Q: What are the target and the starting binder?

A: The target is a PRC-barrel domain-containing protein from unclassified Bacillota, possibly just one domain of it: MIRILDLIGRPVLTIDEGASTGKVSGVLVNSVTGEVTALVVALNDAFEPPRAVPVALVQGVGEDAVMIENSSALVEFSQSPGLRAMGRLDSQIRGLPVVAATGKCLGHVADLLINMETGRVEAYEVAQPAGAGAVGGAGDARAEGAAGGLLPAAMVATIGRDAVIAAAGAELRPMEERSREGEGREAGGERG

The starting design is a 63-residue minibinder: MIEFAKEAYEKLMKTLDKKSKEEREKGVDSLEEKIETNADTPEEEKEGRRLLEEFKKQVKKLN

In silico complex, binder last:
């Protein structure tokens, strides 16, 4: 699984020539089906409008680059009518509150986690409001540990313009670990 | 990440006077789309819109 924000800015290279074509500048998602349809690529020439790479033409996604076979995988949106209908879900919903159907606020959307092999959104990263005792706004040394959790895509009931609605029993999953024992975290200690 | 749009603005301005009228207008569309792609908050969107308006003014002066 990959965070969309970790893809943004990643270079797009061609396999046939080893040439840089541009950088990922967005991800197109069908919000009804949860399908990732294409990556948006900002070309190296700033006067050129962005292009798209359909997910089927992405040859590989590594930590350092997105690989395409050759520059023919970069298509204009006018040549792909289905792509013009797609939205930039991540930028549309980042920062929205995540509210369970019970009315409980779980936090705010921080990012989306996608699986480039299946072409689907798998989870939403949700940042929680810091508790007063946590002093999260101070930017402490271990800041991430209390900041959020994952909401599986299956637990999302509705993606609205003003909020993401989770199923009534939804709870955020921790980013890691917790054994079968379930003590508040401390028994397993940190993620270590 | 409004930073991507600010970087694009600077790159566009660097060669704007050497471009044709059509290329300058293409640059406006390109910058606008980059702002829409990269503004993550309402505040960033407002900053991006201000940057776009300044760019449009420069294009208009050169055209």
């Amino acid at each position: 699984m990959i965070r969309i924000l970790d893809l943004i800015g990643r270079p797009v290279l061609t396999i046939d020539e080893g040439a840089s074509t541009g950088k990922v500048s967005g991800v197109l998602v069908n919000s009804v089906t949860g399908e990732v349809t294409a990556l948006v690529v900002a070309l190296n020439d700033a006067f050129e409008p962005p292009r798209a790479v359909p997910v089927a033409l992405v040859q590989g996604v590594g930590e350092d680059a997105v690989m395409i076979e050759n520059s023919s995988a970069l298509v204009e949106f006018s040549q792909s009518p289905g792509l013009r209908a797609m939205g930039r879900l991540d930028s549309q919903i980042r920062g929205l509150p995540v509210v369970a159907a019970t009315g409980k606020c779980l936090g705010h959307v921080a990012d989306l986690l996608i699986n480039m092999e299946t072409g689907r959104v798998e989870a939403y990263e949700v940042a929680q409001p810091a508790g007063a005792g946590a002093v999260g706004g101070a930017g402490d040394a271990r800041a991430e540990g209390a900041a959020g959790g994952l909401l599986p895509a299956a637990m999302v009931a509705t993606i609205g313009r003003d909020a993401v609605i989770a199923a009534a029993g939804a709870e955020l999953r921790p980013m890691e670990e917790r054994s079968r024992e379930g003590e508040g975290r401390e028994a397993g200690g940190e993620r270590g | 990440m409004i930073e991507f749009a600010k970087e694009a603005y600077e790159k566009l301005m660097k060669t704007l006077d050497k471009k044709s009228k059509e290329e300058r207008e293409k640059g406006v569309d390109s910058l606008e789309e980059k702002i829409e792609t990269n503004a993550d908050t309402p505040e960033e969107e407002k900053e991006g819109r201000r940057l776009l308006e300044e760019f449009k003014k420069q294009v208009k002066k050169l055209n």

Q: Where is the site?

A: It spans target strand residues such as Ser25 and Val40, a loop from Asp45 to Pro50, and helical residues including Phe77, Ser91 and Gln92. All structures and binding effects here are computed, not measured. Each candidate is compared with the baseline, the best design so far, beginning with the starting design, which has no reliable placement on the target.

Q: What does K26T do in the binder's second helix?

A: With the baseline unplaced, Lys26 has no known partner. The mutation is expected to reduce affinity. The candidate is also unplaced, so contacts offer no explanation.

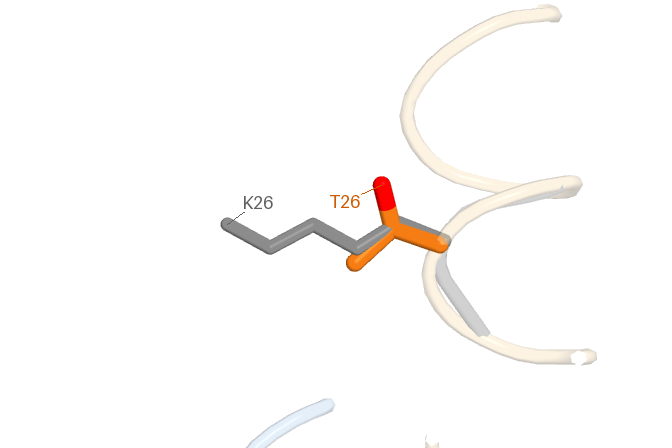
K26T with the binders superimposed and no target residue near enough to draw; close-ups show old side chains in gray, new ones in orange and target residues in blue. Only one of the repeated predictions is pictured each time, with dashes for its possible hydrogen bonds; the description keeps to bonds found in a majority of the models.

Q: And S30V+E33W, in the same helix?

A: Neither original residue has established contacts. Together the mutations are expected to reduce affinity. Both add hydrophobic surface, but no dependable pose emerges.

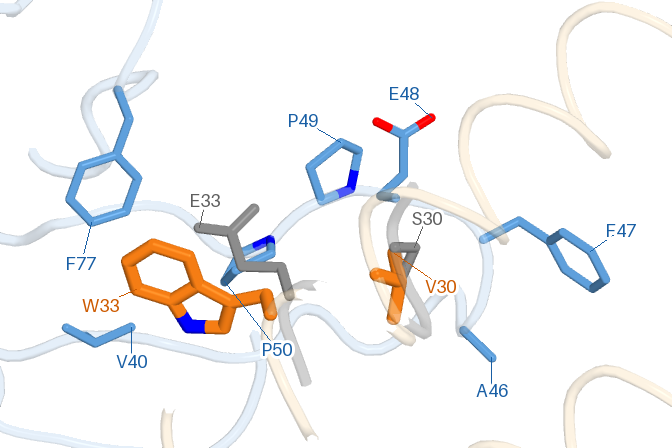
S30V+E33W with target Val40, Ala46 to Pro50, and Phe77.

Q: What about L12Y+D40E?

A: Binder Leu12 is in the first helix and Asp40 in a loop, both without known partners. Lower affinity is expected. The position of the complex stays uncertain, and the effects of the two larger side chains cannot be separated.

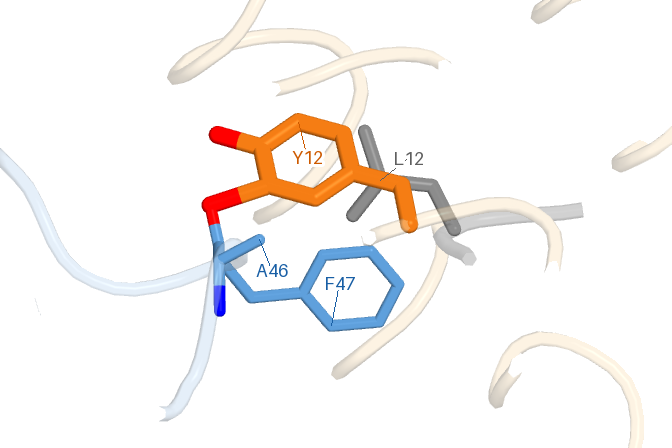
L12Y with target Ala46 and Phe47.

Q: Does K56R matter?

A: Lys56, in the binder's third helix, has no assignable contacts. Affinity is expected to stay about the same. Arginine keeps the positive charge, and the binder remains unplaced.

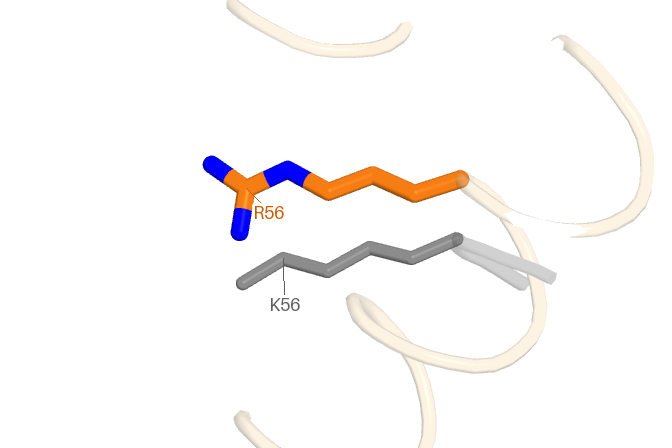
K56R, with no target residue nearby.

Q: How does R24K+S30Q fare?

A: Both positions lie in the binder's second helix, with partners unknown. This pair is expected to reduce affinity, again with no trustworthy interface to show why.

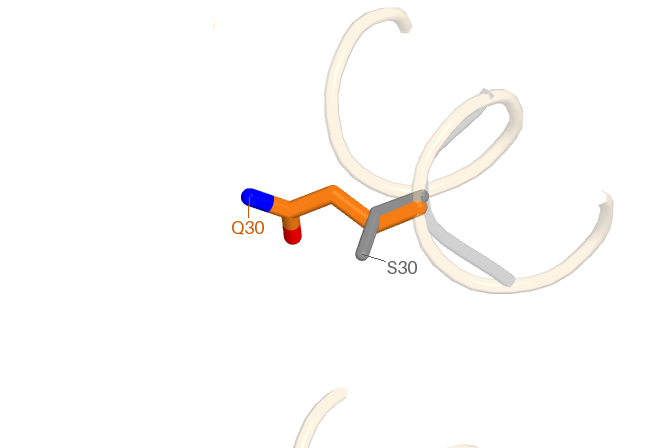
S30Q on superimposed binders, with no target residue in range.

Q: What happens with L12P+E23D?

A: Binder Leu12 and Glu23, in the first and second helices, have no defined contacts. A reduction in affinity is expected, and the pose stays unresolved. Proline may disrupt the helix, but this pair does not isolate its effect.

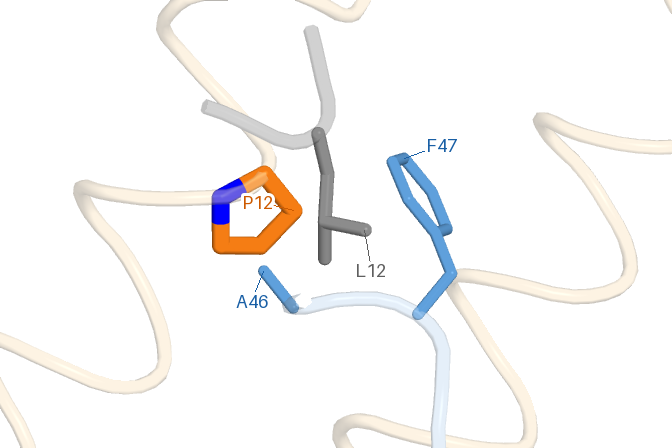
L12P with target Ala46 and Phe47.

Q: What about K26H?

A: Binder Lys26 still has no identified partner. Histidine is expected to reduce affinity. Like threonine, it gives up a long, positively charged side chain, though without a reliable pose that explanation is tentative.

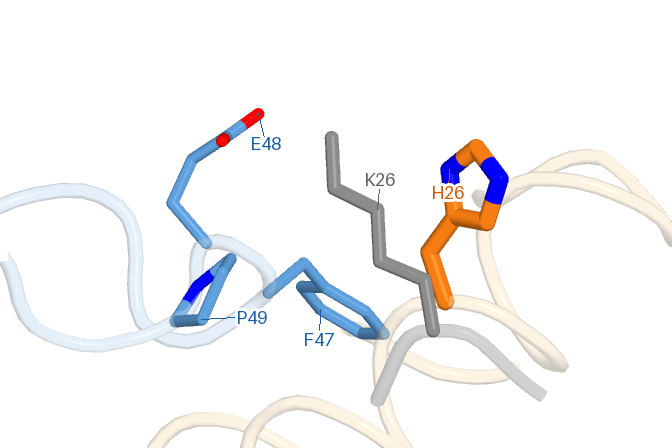
K26H with target Phe47, Glu48 and Pro49.

Q: And L16F+T37S?

A: What binder Leu16 and Thr37 touch from the first and second helices is unknown. Affinity is expected to fall. One side chain grows and the other shrinks, and neither can be placed against the target.

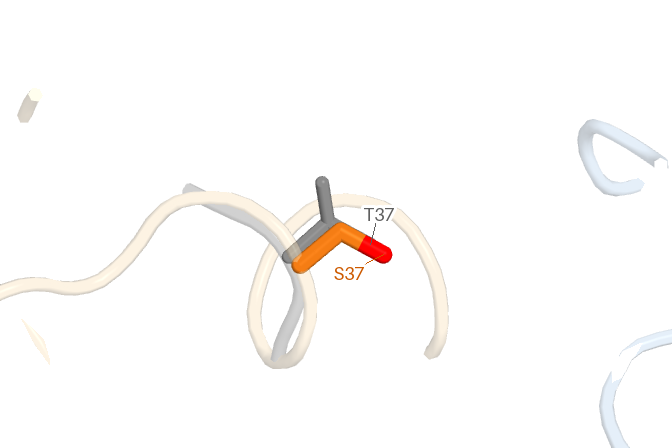
T37S on superimposed binders, with no target residue nearby.

Q: What does G27I do?

A: Gly27, in the binder's second helix, has no known contacts. Adding a branched side chain is expected to reduce affinity. The candidate finds no settled position, leaving the cause open.

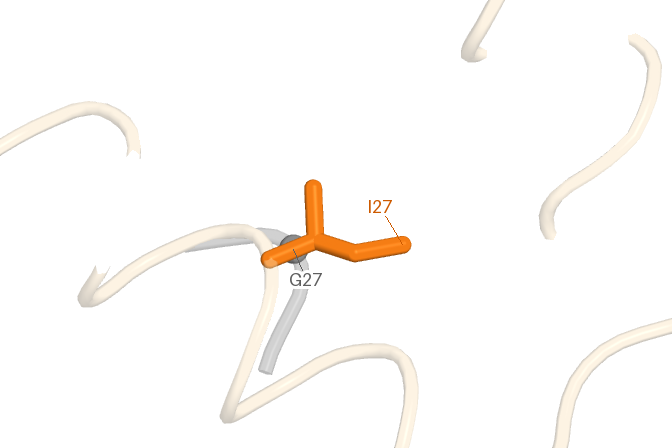
G27I on superimposed binders, with no target residue close by.

Q: And E23N?

A: Binder Glu23 has no established partner. Neutral asparagine is expected to reduce affinity, with no contacts to account for it. The starting design remains the baseline.

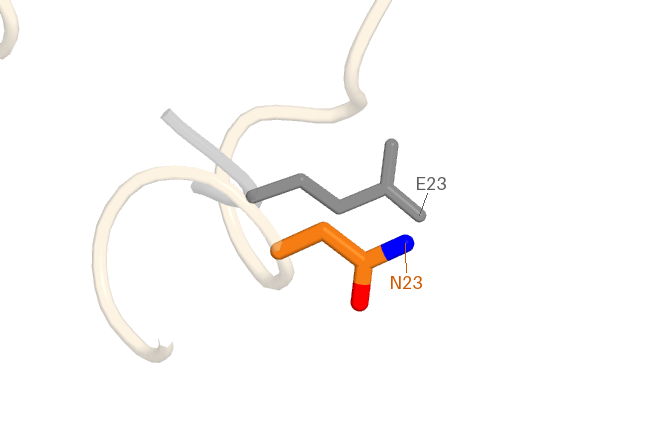
E23N, with no target residue in range.

Q: What comes of F4W+N38Y?

A: Binder Phe4 and Asn38, in the first and second helices, have no defined contacts. The pair is expected to enhance affinity greatly and becomes the baseline. The binder now has a credible pose: Tyr38 hydrogen-bonds to target Ser25 and packs against Ser25, Val40 and Pro50, while Trp4 makes no consistent contact. Tyrosine plausibly suits this patch by offering a ring for the nonpolar residues and a hydroxyl for serine, but neither mutation is tested alone.

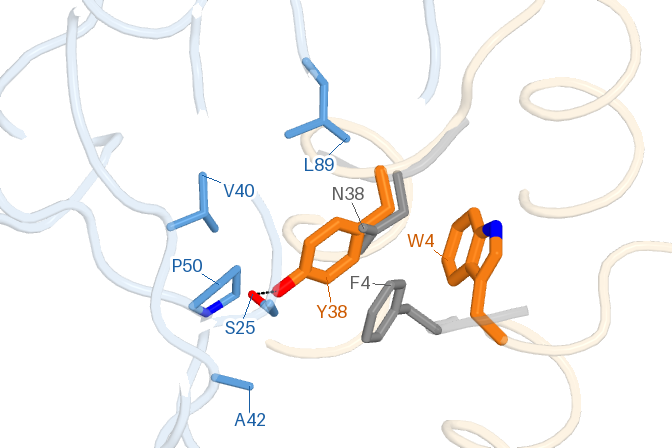
F4W+N38Y on superimposed binders, with target Ser25, Val40, Ala42, Pro50 and Leu89.

Q: What does S30T do on this baseline?

A: Binder Ser30 hydrogen-bonds to the target backbone at Ala46 and Glu48 and rests against Phe47, Glu48 and Pro49. The mutation is expected to enhance affinity and is kept. Thr30 retains that packing and bonds to the Phe47 backbone instead, while binder Glu33 loses contact with target Pro50. The added methyl group may fit the loop more snugly.

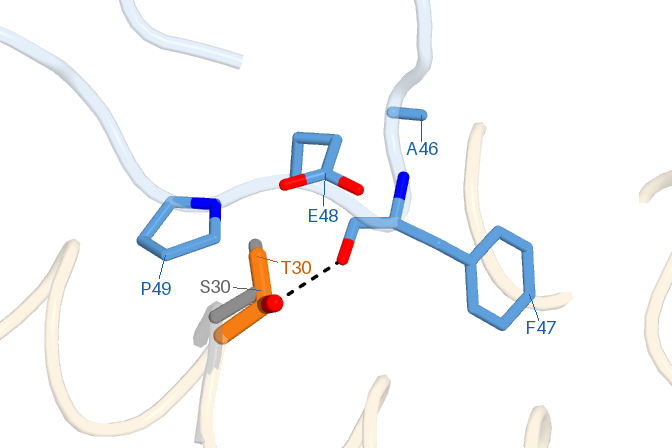
S30T with target Ala46 to Pro49.

Q: How about K26V+Y38W?

A: Binder Lys26 forms a salt bridge with target Glu48. Binder Tyr38 hydrogen-bonds to target Ser25 and contacts Ser25, Val40, Pro50 and Arg191. A large reduction in affinity is expected, and the pose becomes unreliable. Valine cannot form the salt bridge, and tryptophan is bulkier than tyrosine and lacks its hydroxyl; either change or both could be responsible.

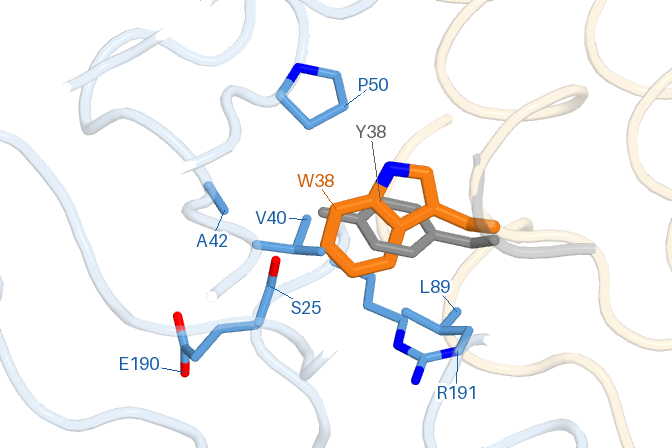
Y38W overlaid on the baseline pose, with nearby target residues including Ser25, Val40, Pro50 and Arg191.

Q: And K11Y, in the first helix?

A: Binder Lys11 touches Gly192, the target's last residue. Tyrosine is expected to reduce affinity sharply, and the binder loses its defined position. That lone contact hardly explains so large an effect; a rigid ring or the lost charge may be unsuitable near the target's Asp45.

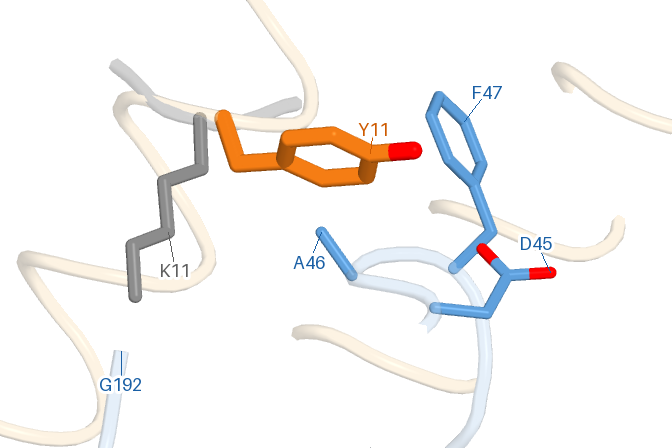
K11Y overlaid on the baseline pose, with target Asp45, Ala46, Phe47 and Gly192.

Q: What does L12M change?

A: Binder Leu12 packs against target Ala46 and Phe47. Methionine is expected to enhance affinity and joins the baseline. It keeps both partners, and binder Trp4 now reaches target Ile8, Ser25 and Ala42. A flexible, unbranched hydrophobic side chain may let the first helix settle more closely.

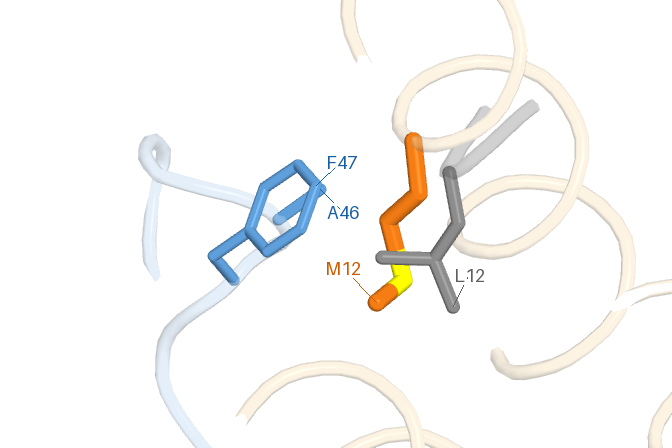
L12M with target Ala46 and Phe47.

Q: What about T30V?

A: Binder Thr30 hydrogen-bonds to the target's Phe47 backbone and packs against Phe47, Glu48 and Pro49. Essentially unchanged affinity is expected, so threonine stays. The similarly shaped valine keeps the packing without the hydrogen bond, suggesting that shape matters more here than the hydroxyl.

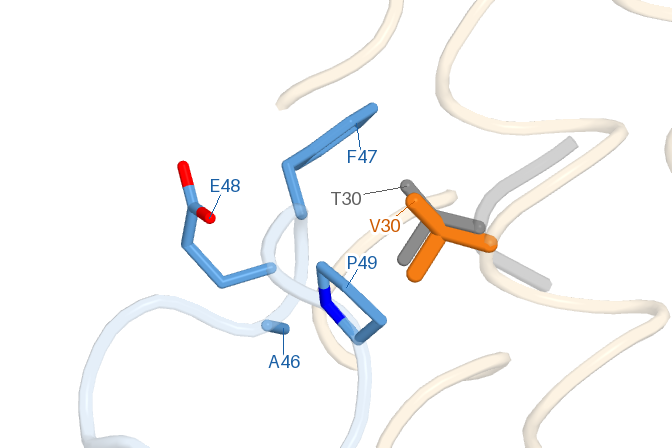
T30V with target Ala46 to Pro49.

Q: How does D40Q compare?

A: The binder's loop residue Asp40 hydrogen-bonds to target Ser91 and touches both Ser91 and Gln92. Glutamine is expected to reduce affinity. It keeps the Ser91 interactions but loses Gln92, so the shorter, charged aspartate probably fits better.

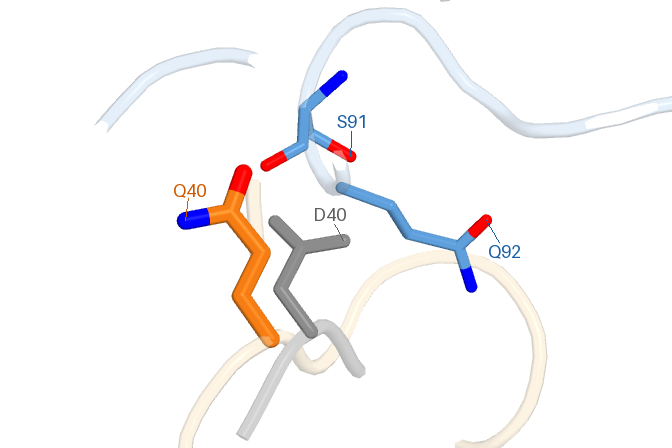
D40Q with target Ser91 and Gln92.

Q: And E23D on its own?

A: Binder Glu23 only grazes target Phe47. No appreciable change in affinity is expected, and the baseline stands. Aspartate keeps the charge and the same glancing contact, as befits a position at the interface's edge.

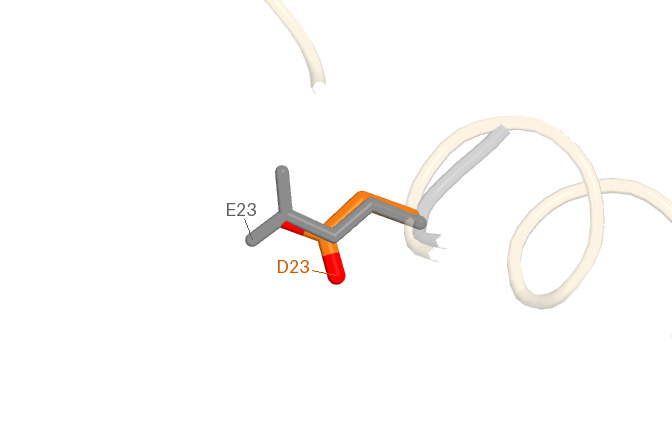
E23D, with no target residue near enough to draw.

Q: Which design is best overall?

A: The one carrying F4W+L12M+S30T+N38Y. It is expected to enhance affinity greatly over the starting design, and its modelled interface is well defined: MIEWAKEAYEKMMKTLDKKSKEEREKGVDTLEEKIETYADTPEEEKEGRRLLEEFKKQVKKLN

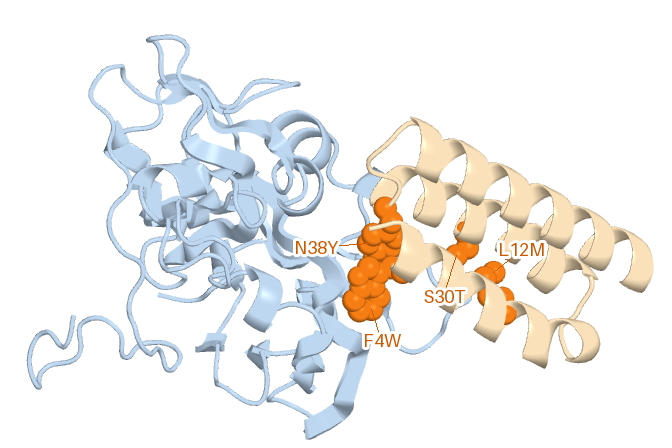
The final complex, with the target in pale blue, the binder in pale orange and the mutated side chains as orange spheres.

Q: What does this target want from a binder?

A: The predictions favor aromatic residues on either side of target Ser25. Binder Tyr38 bonds to it and covers Val40 and Pro50, while binder Trp4 bonds to its backbone and packs against Ile8, Val24 and Ala42.

Against the target loop around Phe47, they favor a flexible hydrophobic methionine at binder position 12 and a small branched residue, threonine or valine, at 30. Binder Lys26 pairs with target Glu48, and the short, acidic binder Asp40 meets target Ser91 and Gln92. Binder Lys11, Leu16, Lys19, Glu33, Lys34 and Thr37 also touch the loop, and the backbone of binder Met1 bonds to target Ser91, though most of these are never varied alone.

The predictions argue against tyrosine at binder position 11, glutamine at 40, and replacing Lys26 and Tyr38 together with valine and tryptophan. The mutations that lower predicted affinity in the unplaced starting design are weaker guides, since they come with no dependable interface.